# Antibody variants against FdsD

A glutamate, followed by a glutamine and a proline, sits in a loop between helical stretches of the target, the NADH-dependent formate dehydrogenase delta subunit FdsD. The binder facing this site is an antibody Fv.

Target sequence: MPDSKRQRLVSQVNQIALNMSANGSEEMVADQVAQHLDKFWAPPMKDLITEQPGNEDIGLTSIGQMAVGNLLKILEKKQT

Starting design: VH: EVTLKESGPALVKPTQTLTLTCTFSGFKKKISGMSVGWIRQPPGKALEWLANIYRNDSKSYNPSLKNRLTISKDTSKNQVVLTMTNMDPVDTATYYCARVTLFGFIVWGQGTMVTVSS VL: DIQMTQSPSSLSASVGDRVTITCLASEDVRKKVAWYQQKPGKAPKLLIYAAKLPRSGVPSRFSGSGSGTDYTLTISSLQPEDFATYYCQQLRKTPATFGGGTKVEIK

The predicted pose of the binder on its target:
Amino acid sequence: MPDSKRQRLVSQVNQIALNMSANGSEEMVADQVAQHLDKFWAPPMKDLITEQPGNEDIGLTSIGQMAVGNLLKILEKKQT
Amino acid sequence: EVTLKESGPALVKPTQTLTLTCTFSGFKKKISGMSVGWIRQPPGKALEWLANIYRNDSKSYNPSLKNRLTISKDTSKNQVVLTMTNMDPVDTATYYCARVTLFGFIVWGQGTMVTVSS
Amino acid sequence: DIQMTQSPSSLSASVGDRVTITCLASEDVRKKVAWYQQKPGKAPKLLIYAAKLPRSGVPSRFSGSGSGTDYTLTISSLQPEDFATYYCQQLRKTPATFGGGTKVEIK
Repeated sequence: MPDSKRQRLVSQVNQIALNMSANGSEEMVADQVAQHLDKFWAPPMKDLITEQPGNEDIGLTSIGQMAVGNLLKILEKKQT
Repeated sequence: EVTLKESGPALVKPTQTLTLTCTFSGFKKKISGMSVGWIRQPPGKALEWLANIYRNDSKSYNPSLKNRLTISKDTSKNQVVLTMTNMDPVDTATYYCARVTLFGFIVWGQGTMVTVSS
Repeated sequence: DIQMTQSPSSLSASVGDRVTITCLASEDVRKKVAWYQQKPGKAPKLLIYAAKLPRSGVPSRFSGSGSGTDYTLTISSLQPEDFATYYCQQLRKTPATFGGGTKVEIK
């Protein structure tokens, strides 16, 4: 049974990426999405979206996957 | 920054059960908020994934070994434990624990060599 | 199980050469591919995730590409410290299979 909290976060990432999709290249959009998540999501939400099970497809789009990867880079920098 | 360290016996006899622990130290996140996996590597050979335990305590196992493996968290000791039954000389390998994320194994322990022989 | 066929199994190249390592997945892995570097006696280090995203601190000479079943790791200008074995791994389906590795020797 999928984690409903996690799935809501995945849906939000994908929707945010879709809403920003006209802003530029996939790389630019993914960076903008990551900055948005870092700025506006609570720490537990950011932790949950980056700590997903590595062996399962959770439904992130290509841009969403890049955005979450960029968010992980931001979070790693802050944890030093 | 999280650091991981494997501990367990260096030598195990055939048929015995191997118990390995992965201890987390050095920072803010506790094991209860992390997903952790175990990977092994026989000398001179490729990496082989063994098992993951996820943030929500769900587990996944390599199907070829699932009847022999058990993974669990001990949150009071900030540890992950792997148990592997019925050890055989072919199980001789370096065993690693690693923090797993959506994107793979981002932080690895140094590894612990386990030799299985009479 | 998704098989990851990694090639070549070994190669030798000179400092400054462009090196390409490939992994072929037995089915679409939707860019859920990681690349690791392992130096002798050391644990692997994650270099590239999501097929093309470099980990923080990875030199810019390392890049990843690919989609579907075909994935590559490229080292644009090989350096002496790049002597290592490289592994790909798919993360789409359990078991999270690794490729067989590519040993890179510098001459």

All structures and outcomes here come from computation, and none from an experiment. Numbering is sequential along each chain, not by an antibody scheme. Each variant is made from the working design, the best so far, and compared with it.

Variant 1. Light-chain K32, in CDR-L1, only grazes target D57 and Q65. In the model, does K32Q tighten or loosen the complex? Result: The modelled complex tightens, and Q32 is carried forward. The glutamine rests against target I58, while heavy-chain L102 gains contact with target T50 and V68, and heavy-chain F103 with target Q65. A neutral side chain may let the neighbouring CDR-H3 settle closer, although contacts with target P53 and E27 are lost.

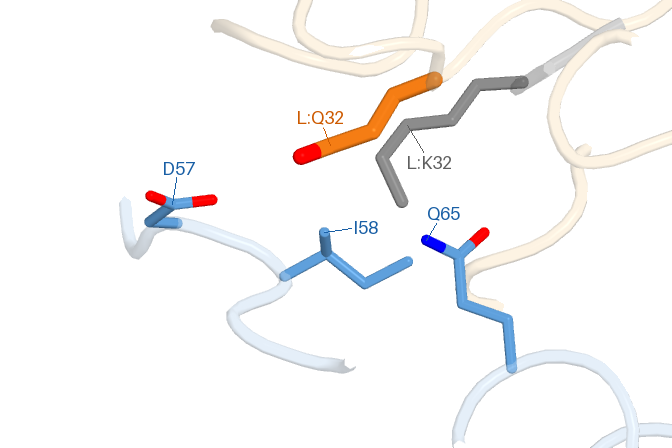
Light-chain K32Q, with the old side chain in gray, the new one in orange, and target D57, I58 and Q65 in blue. Throughout, dashed lines are the polar contacts of just the one model drawn; the text counts only contacts that most of the models share.

Variant 2. Heavy-chain L102, in CDR-H3, lies against target T50, I58 and V68. What happens to binding with L102H? Result: Predicted binding gets much weaker, and L102 stays. The model cannot place this variant reliably. A polar ring probably suits this largely nonpolar patch poorly.

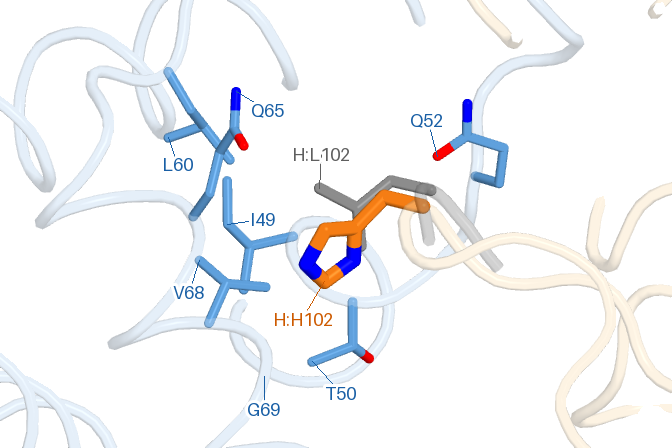
Heavy-chain L102H, with target residues including T50, L60 and V68.

Variant 3. Light-chain R30, in CDR-L1, forms a salt bridge with target D57. Does R30Y improve recognition of the target? Result: No, predicted recognition is about the same, and R30 stays. The tyrosine finds no lasting contact, which suggests that the salt bridge contributes little.

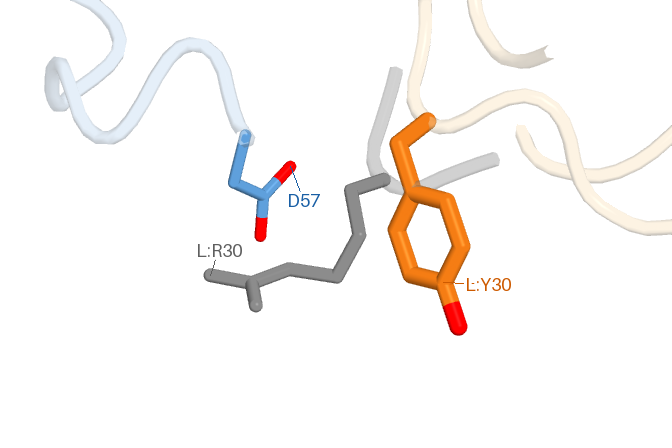
Light-chain R30Y, with target D57.

Variant 4. Heavy-chain M34, in CDR-H1, brushes target E51 and Q79. In CDR-H3, V100 packs against target Q52, and I106 just reaches target L72 and E76. Does heavy-chain M34K+V100L+I106R tighten or loosen the complex? Result: The modelled complex tightens greatly, and all three mutations are carried forward. R106 lies on target L72 and forms a salt bridge with target E76. L100 still meets target Q52, and K34 only grazes target E51. Arginine plausibly helps by offering both a nonpolar stem and a positive tip, but no mutation is tested alone.

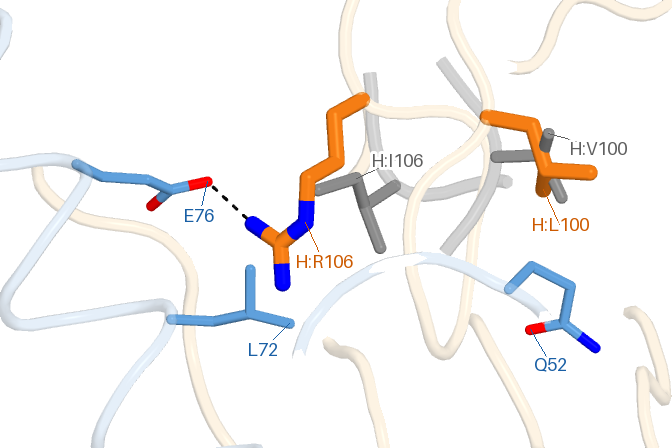
Heavy-chain V100L and I106R, with target Q52, L72 and E76.

Variant 5. Heavy-chain L102 now touches target T50, E51, Q52 and V68, and its backbone hydrogen-bonds to that of T50. What happens to binding with L102H in this setting? Result: Predicted binding again gets much weaker, with no reliable placement, so L102 stays. The improved surroundings apparently cannot make up for losing the leucine.

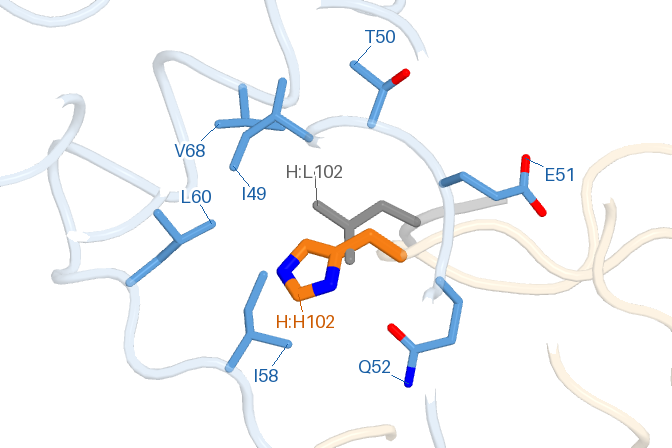
Heavy-chain L102H, with target residues including T50, E51, Q52 and V68.

Variant 6. Heavy-chain R55, in CDR-H2, rests on target L48 and E51, and heavy-chain L100 on target Q52. The backbone of light-chain L91, in CDR-L3, hydrogen-bonds to that same glutamine. Does heavy-chain R55D+L100D with light-chain L91T improve recognition? Result: No, predicted recognition worsens, and the variant is set aside. D55 forms a salt bridge with target R6 and D100 hydrogen-bonds to target Q52, while T91 has no stable contact. The new bonds may not repay the cost of drawing carboxylates out of water, though the three effects cannot be separated.

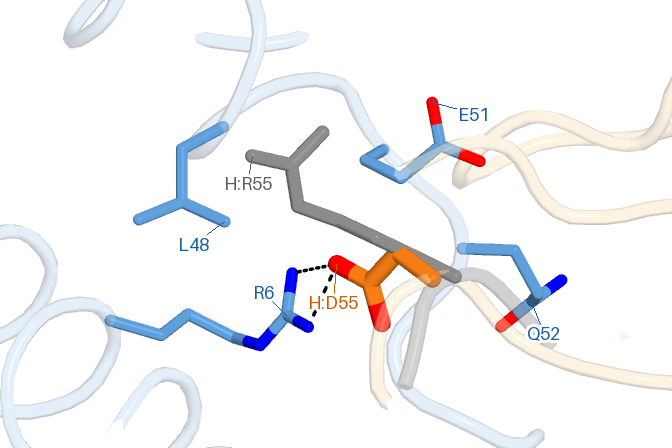
Heavy-chain R55D, with target R6, L48, E51 and Q52.

Variant 7. Heavy-chain L100 meets target Q52, and heavy-chain R106 engages target L72 and E76. Light-chain K31, in CDR-L1, skims target S62 and Q65. Does heavy-chain L100V+R106I with light-chain K31G tighten or loosen the complex? Result: The modelled complex loosens greatly, and the working design stands. All three new residues make only faint contact, and position 106 loses its salt bridge. Since heavy-chain K34 remains, this hints that L100, R106 or both account for the gain in variant 4, although the glycine may add its own cost.

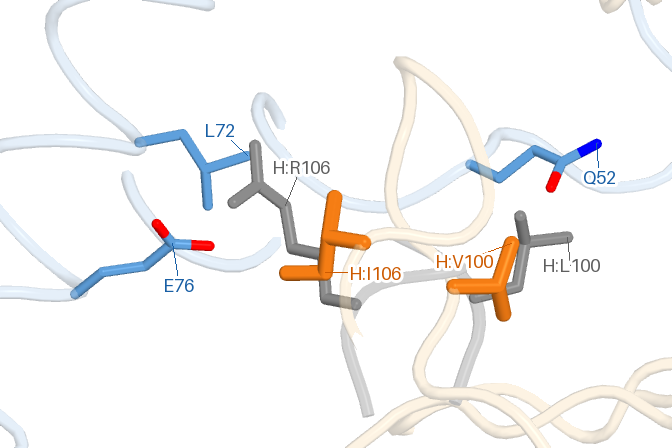
Heavy-chain R106I and L100V, with target Q52, L72 and E76.

Variant 8. Heavy-chain R99, in CDR-H3, forms a salt bridge with target E51, which heavy-chain K34 grazes. The backbone of light-chain R30 now hydrogen-bonds to target Q65. What happens to binding with heavy-chain K34R+R99D and light-chain R30H? Result: Predicted binding gets much weaker, and none is kept. R34 and D99 hold no lasting contact, H30 only brushes target Q65, and heavy-chain S35 loses its hydrogen bond to target E51. Putting an acid near that glutamate is a likely cause, but it is not isolated here.

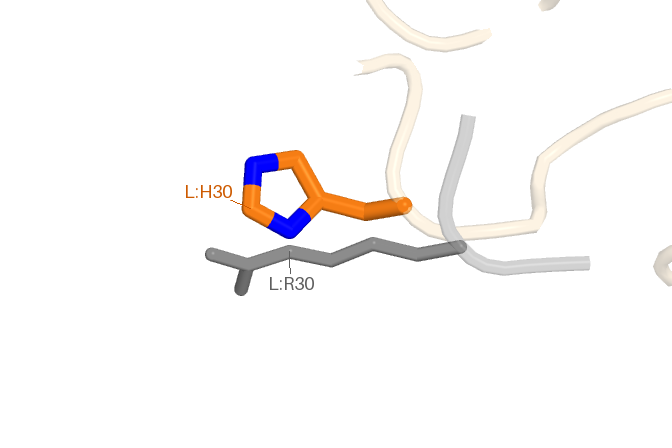
Light-chain R30H, with no target residue near enough to draw.

Variant 9. Heavy-chain R99 pairs with target E51. Does R99W alone improve recognition? Result: No, predicted recognition worsens sharply, and R99 stays. The tryptophan merely skims target E76, and target E51 loses both the salt bridge and its hydrogen bond from heavy-chain S35. Bulk seems to be no substitute for positive charge here.

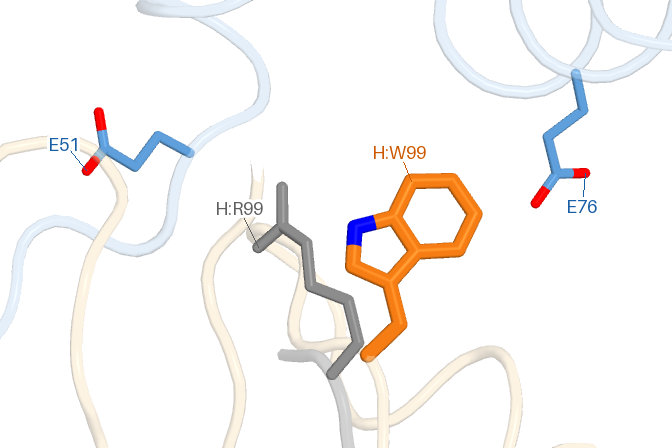
Heavy-chain R99W, with target E51 and E76.

Variant 10. Light-chain A96, in CDR-L3, has no consistent contact with the target. Does A96F tighten or loosen the complex? Result: The modelled complex tightens, and F96 is carried forward. The ring packs against target Q52, probably filling space that alanine leaves open. Light-chain R30 and Q32 also gain hydrogen bonds to the target's L60 backbone and Q65, respectively, and light-chain R92 pairs with target D57.

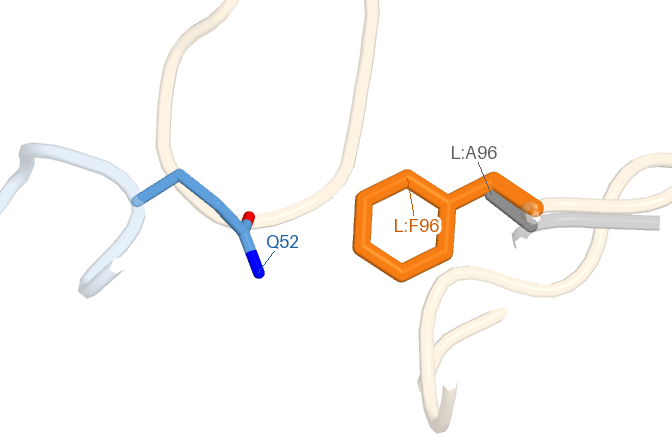
Light-chain A96F, with target Q52.

Variant 11. Heavy-chain R55 lies on target L48 and E51 and now forms a salt bridge with target D3. What happens to binding with R55K? Result: Predicted binding is roughly unchanged, and R55 stays. Lysine keeps the packing but not the salt bridge, and light-chain R92 parts from target D57. Neither charge pair appears essential.

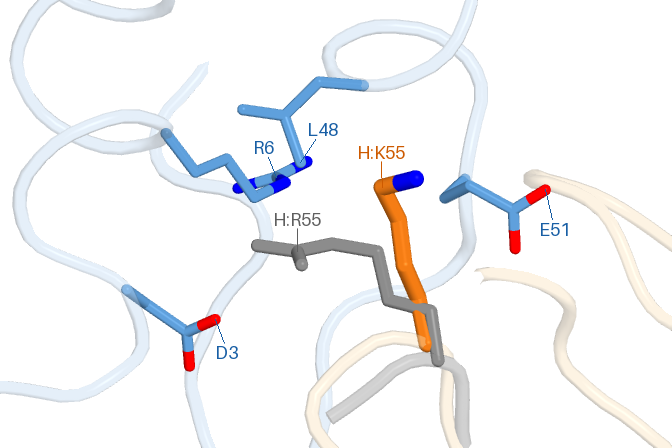
Heavy-chain R55K, with target D3, R6, L48 and E51.

Variant 12. Light-chain Q32 hydrogen-bonds to target Q65. Does Q32K improve recognition? Result: No, predicted recognition worsens sharply, and Q32 stays. Lysine both hydrogen-bonds to and packs against target Q65, so its own contacts do not explain the drop. Elsewhere, heavy-chain F103 leaves target I58 and light-chain R92 leaves target D57. As variant 1 suggests, lysine's charge or length may unsettle neighbouring loops.

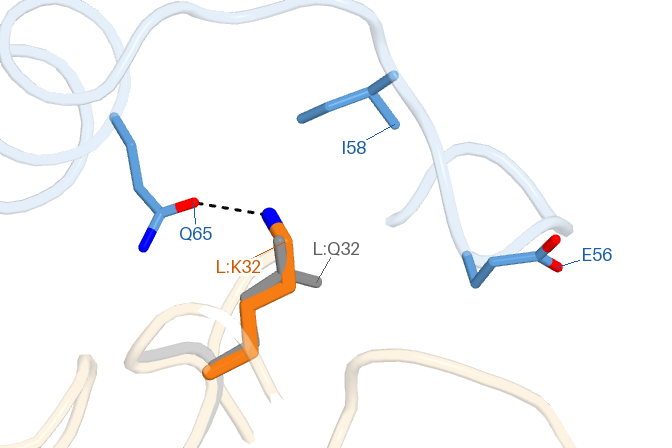
Light-chain Q32K, with target E56, I58 and Q65.

Variant 13. Heavy-chain S60, in CDR-H2, and light-chain T94, in CDR-L3, both graze target N55, while heavy-chain R99 pairs with target E51. Does heavy-chain S60R+R99L with light-chain T94D tighten or loosen the complex? Result: The modelled complex loosens greatly, and the working design stands. R60 and D94 still only graze target N55, and L99 has no stable contact. Given variant 9, the lost salt bridge is the likeliest cause, though the other mutations may contribute.

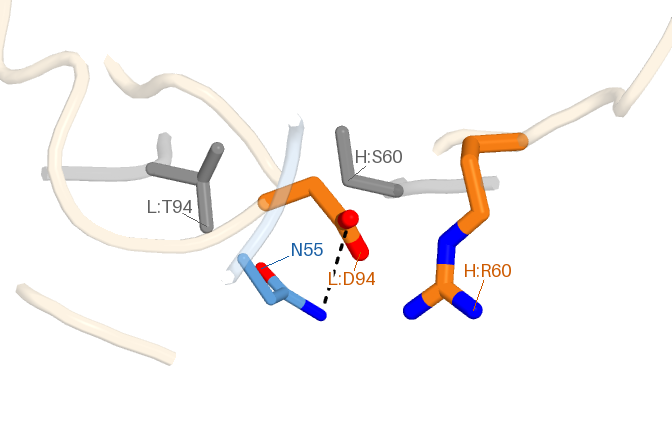
Light-chain T94D and heavy-chain S60R, with target N55.

Variant 14. Light-chain T94 just reaches target N55. What happens to binding with T94L? Result: Predicted binding hardly changes, and T94 stays. Leucine does pack against target N55, but a nonpolar contact with this polar loop residue seems to be worth little.

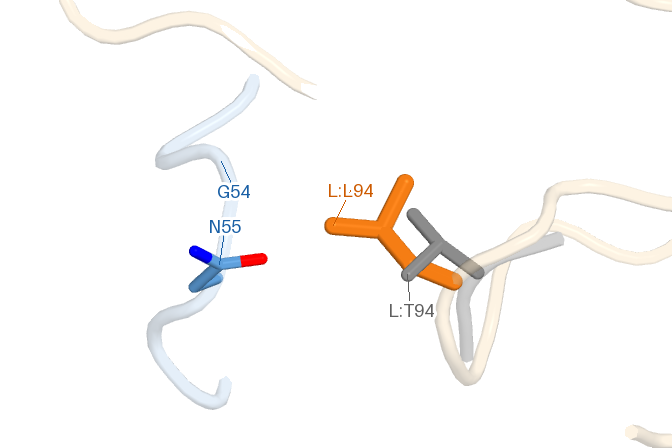
Light-chain T94L, with target G54 and N55.

Variant 15. Heavy-chain G33, in CDR-H1, brushes target E51. Does G33E improve recognition? Result: No, predicted recognition is essentially unaffected, and G33 stays. Light-chain K52 loses touch with target M66. The new glutamate makes no lasting contact, so it may point away from target E51 and escape repulsion.

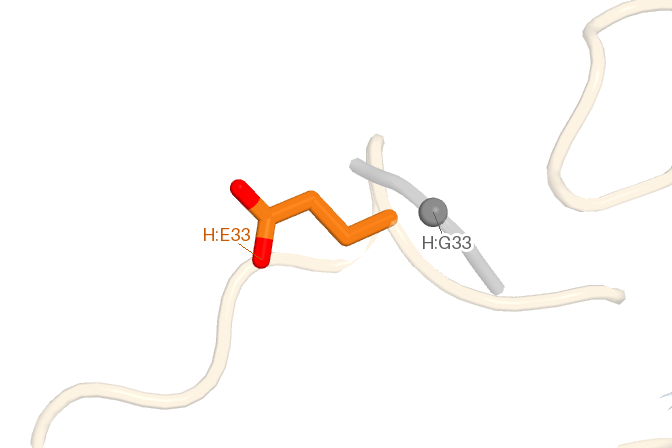
Heavy-chain G33E, with no target residue near enough to draw.

Variant 16. Light-chain R55, in CDR-L2, lies against target E76 and forms a salt bridge with it. Does R55K here tighten or loosen the complex? Result: Neither; the modelled complex is about the same, and R55 stays. Lysine preserves both interactions, so either long, positive side chain appears to serve.

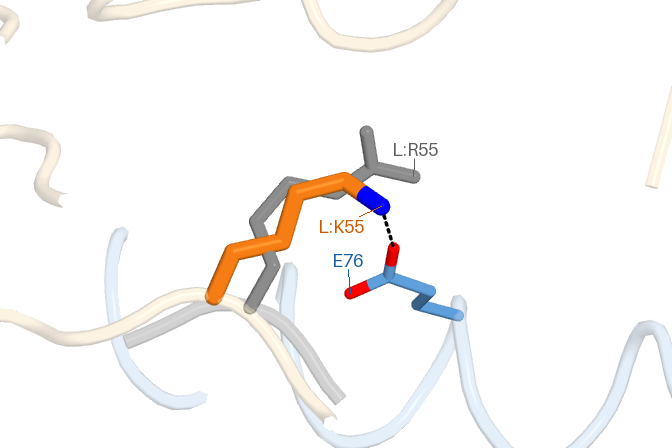
Light-chain R55K, with target E76.

The best design overall is variant 10, which carries heavy-chain M34K+V100L+I106R and light-chain K32Q+A96F. Its interface is modelled with confidence, and its predicted binding is far better than that of the starting design.

Final design: VH: EVTLKESGPALVKPTQTLTLTCTFSGFKKKISGKSVGWIRQPPGKALEWLANIYRNDSKSYNPSLKNRLTISKDTSKNQVVLTMTNMDPVDTATYYCARLTLFGFRVWGQGTMVTVSS VL: DIQMTQSPSSLSASVGDRVTITCLASEDVRKQVAWYQQKPGKAPKLLIYAAKLPRSGVPSRFSGSGSGTDYTLTISSLQPEDFATYYCQQLRKTPFTFGGGTKVEIK

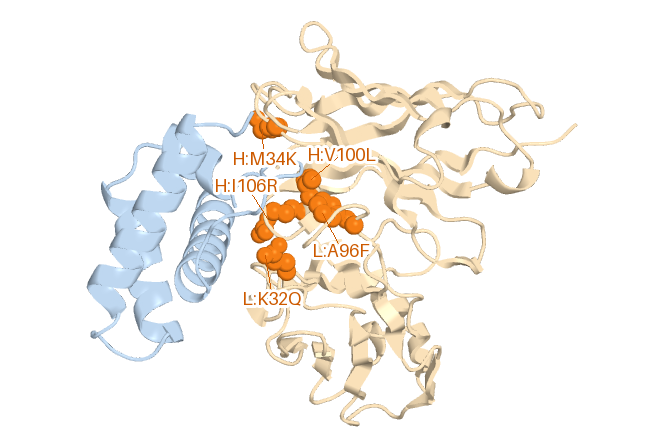
The whole final complex, with the target in pale blue, the binder in pale orange and the side chains that differ from the start as orange spheres.

Against FdsD, the predictions favor an interface centred on heavy-chain CDR-H3. They favor arginine at 99 to pair with target E51, and leucine at 102 to lie against target T50 and I58. L100 against target Q52 and R106 against target L72 and E76 are supported together, but not individually. F103 touches target I58, Q65 and G69, though no variant tests it.

On the light chain, the predictions favor neutral glutamine at 32, beside target Q65, and phenylalanine's large ring at 96, against target Q52. Arginine or lysine serves at position 55 of either chain. Light-chain 30 and 94 and heavy-chain 33 each tolerate the single mutation tried there.

The predictions argue against histidine at heavy-chain 102, lysine at light-chain 32, and an acidic or nonpolar side chain at heavy-chain 99. Aspartates at heavy-chain 55 and 100 also look unfavorable, though they are tested only in combination.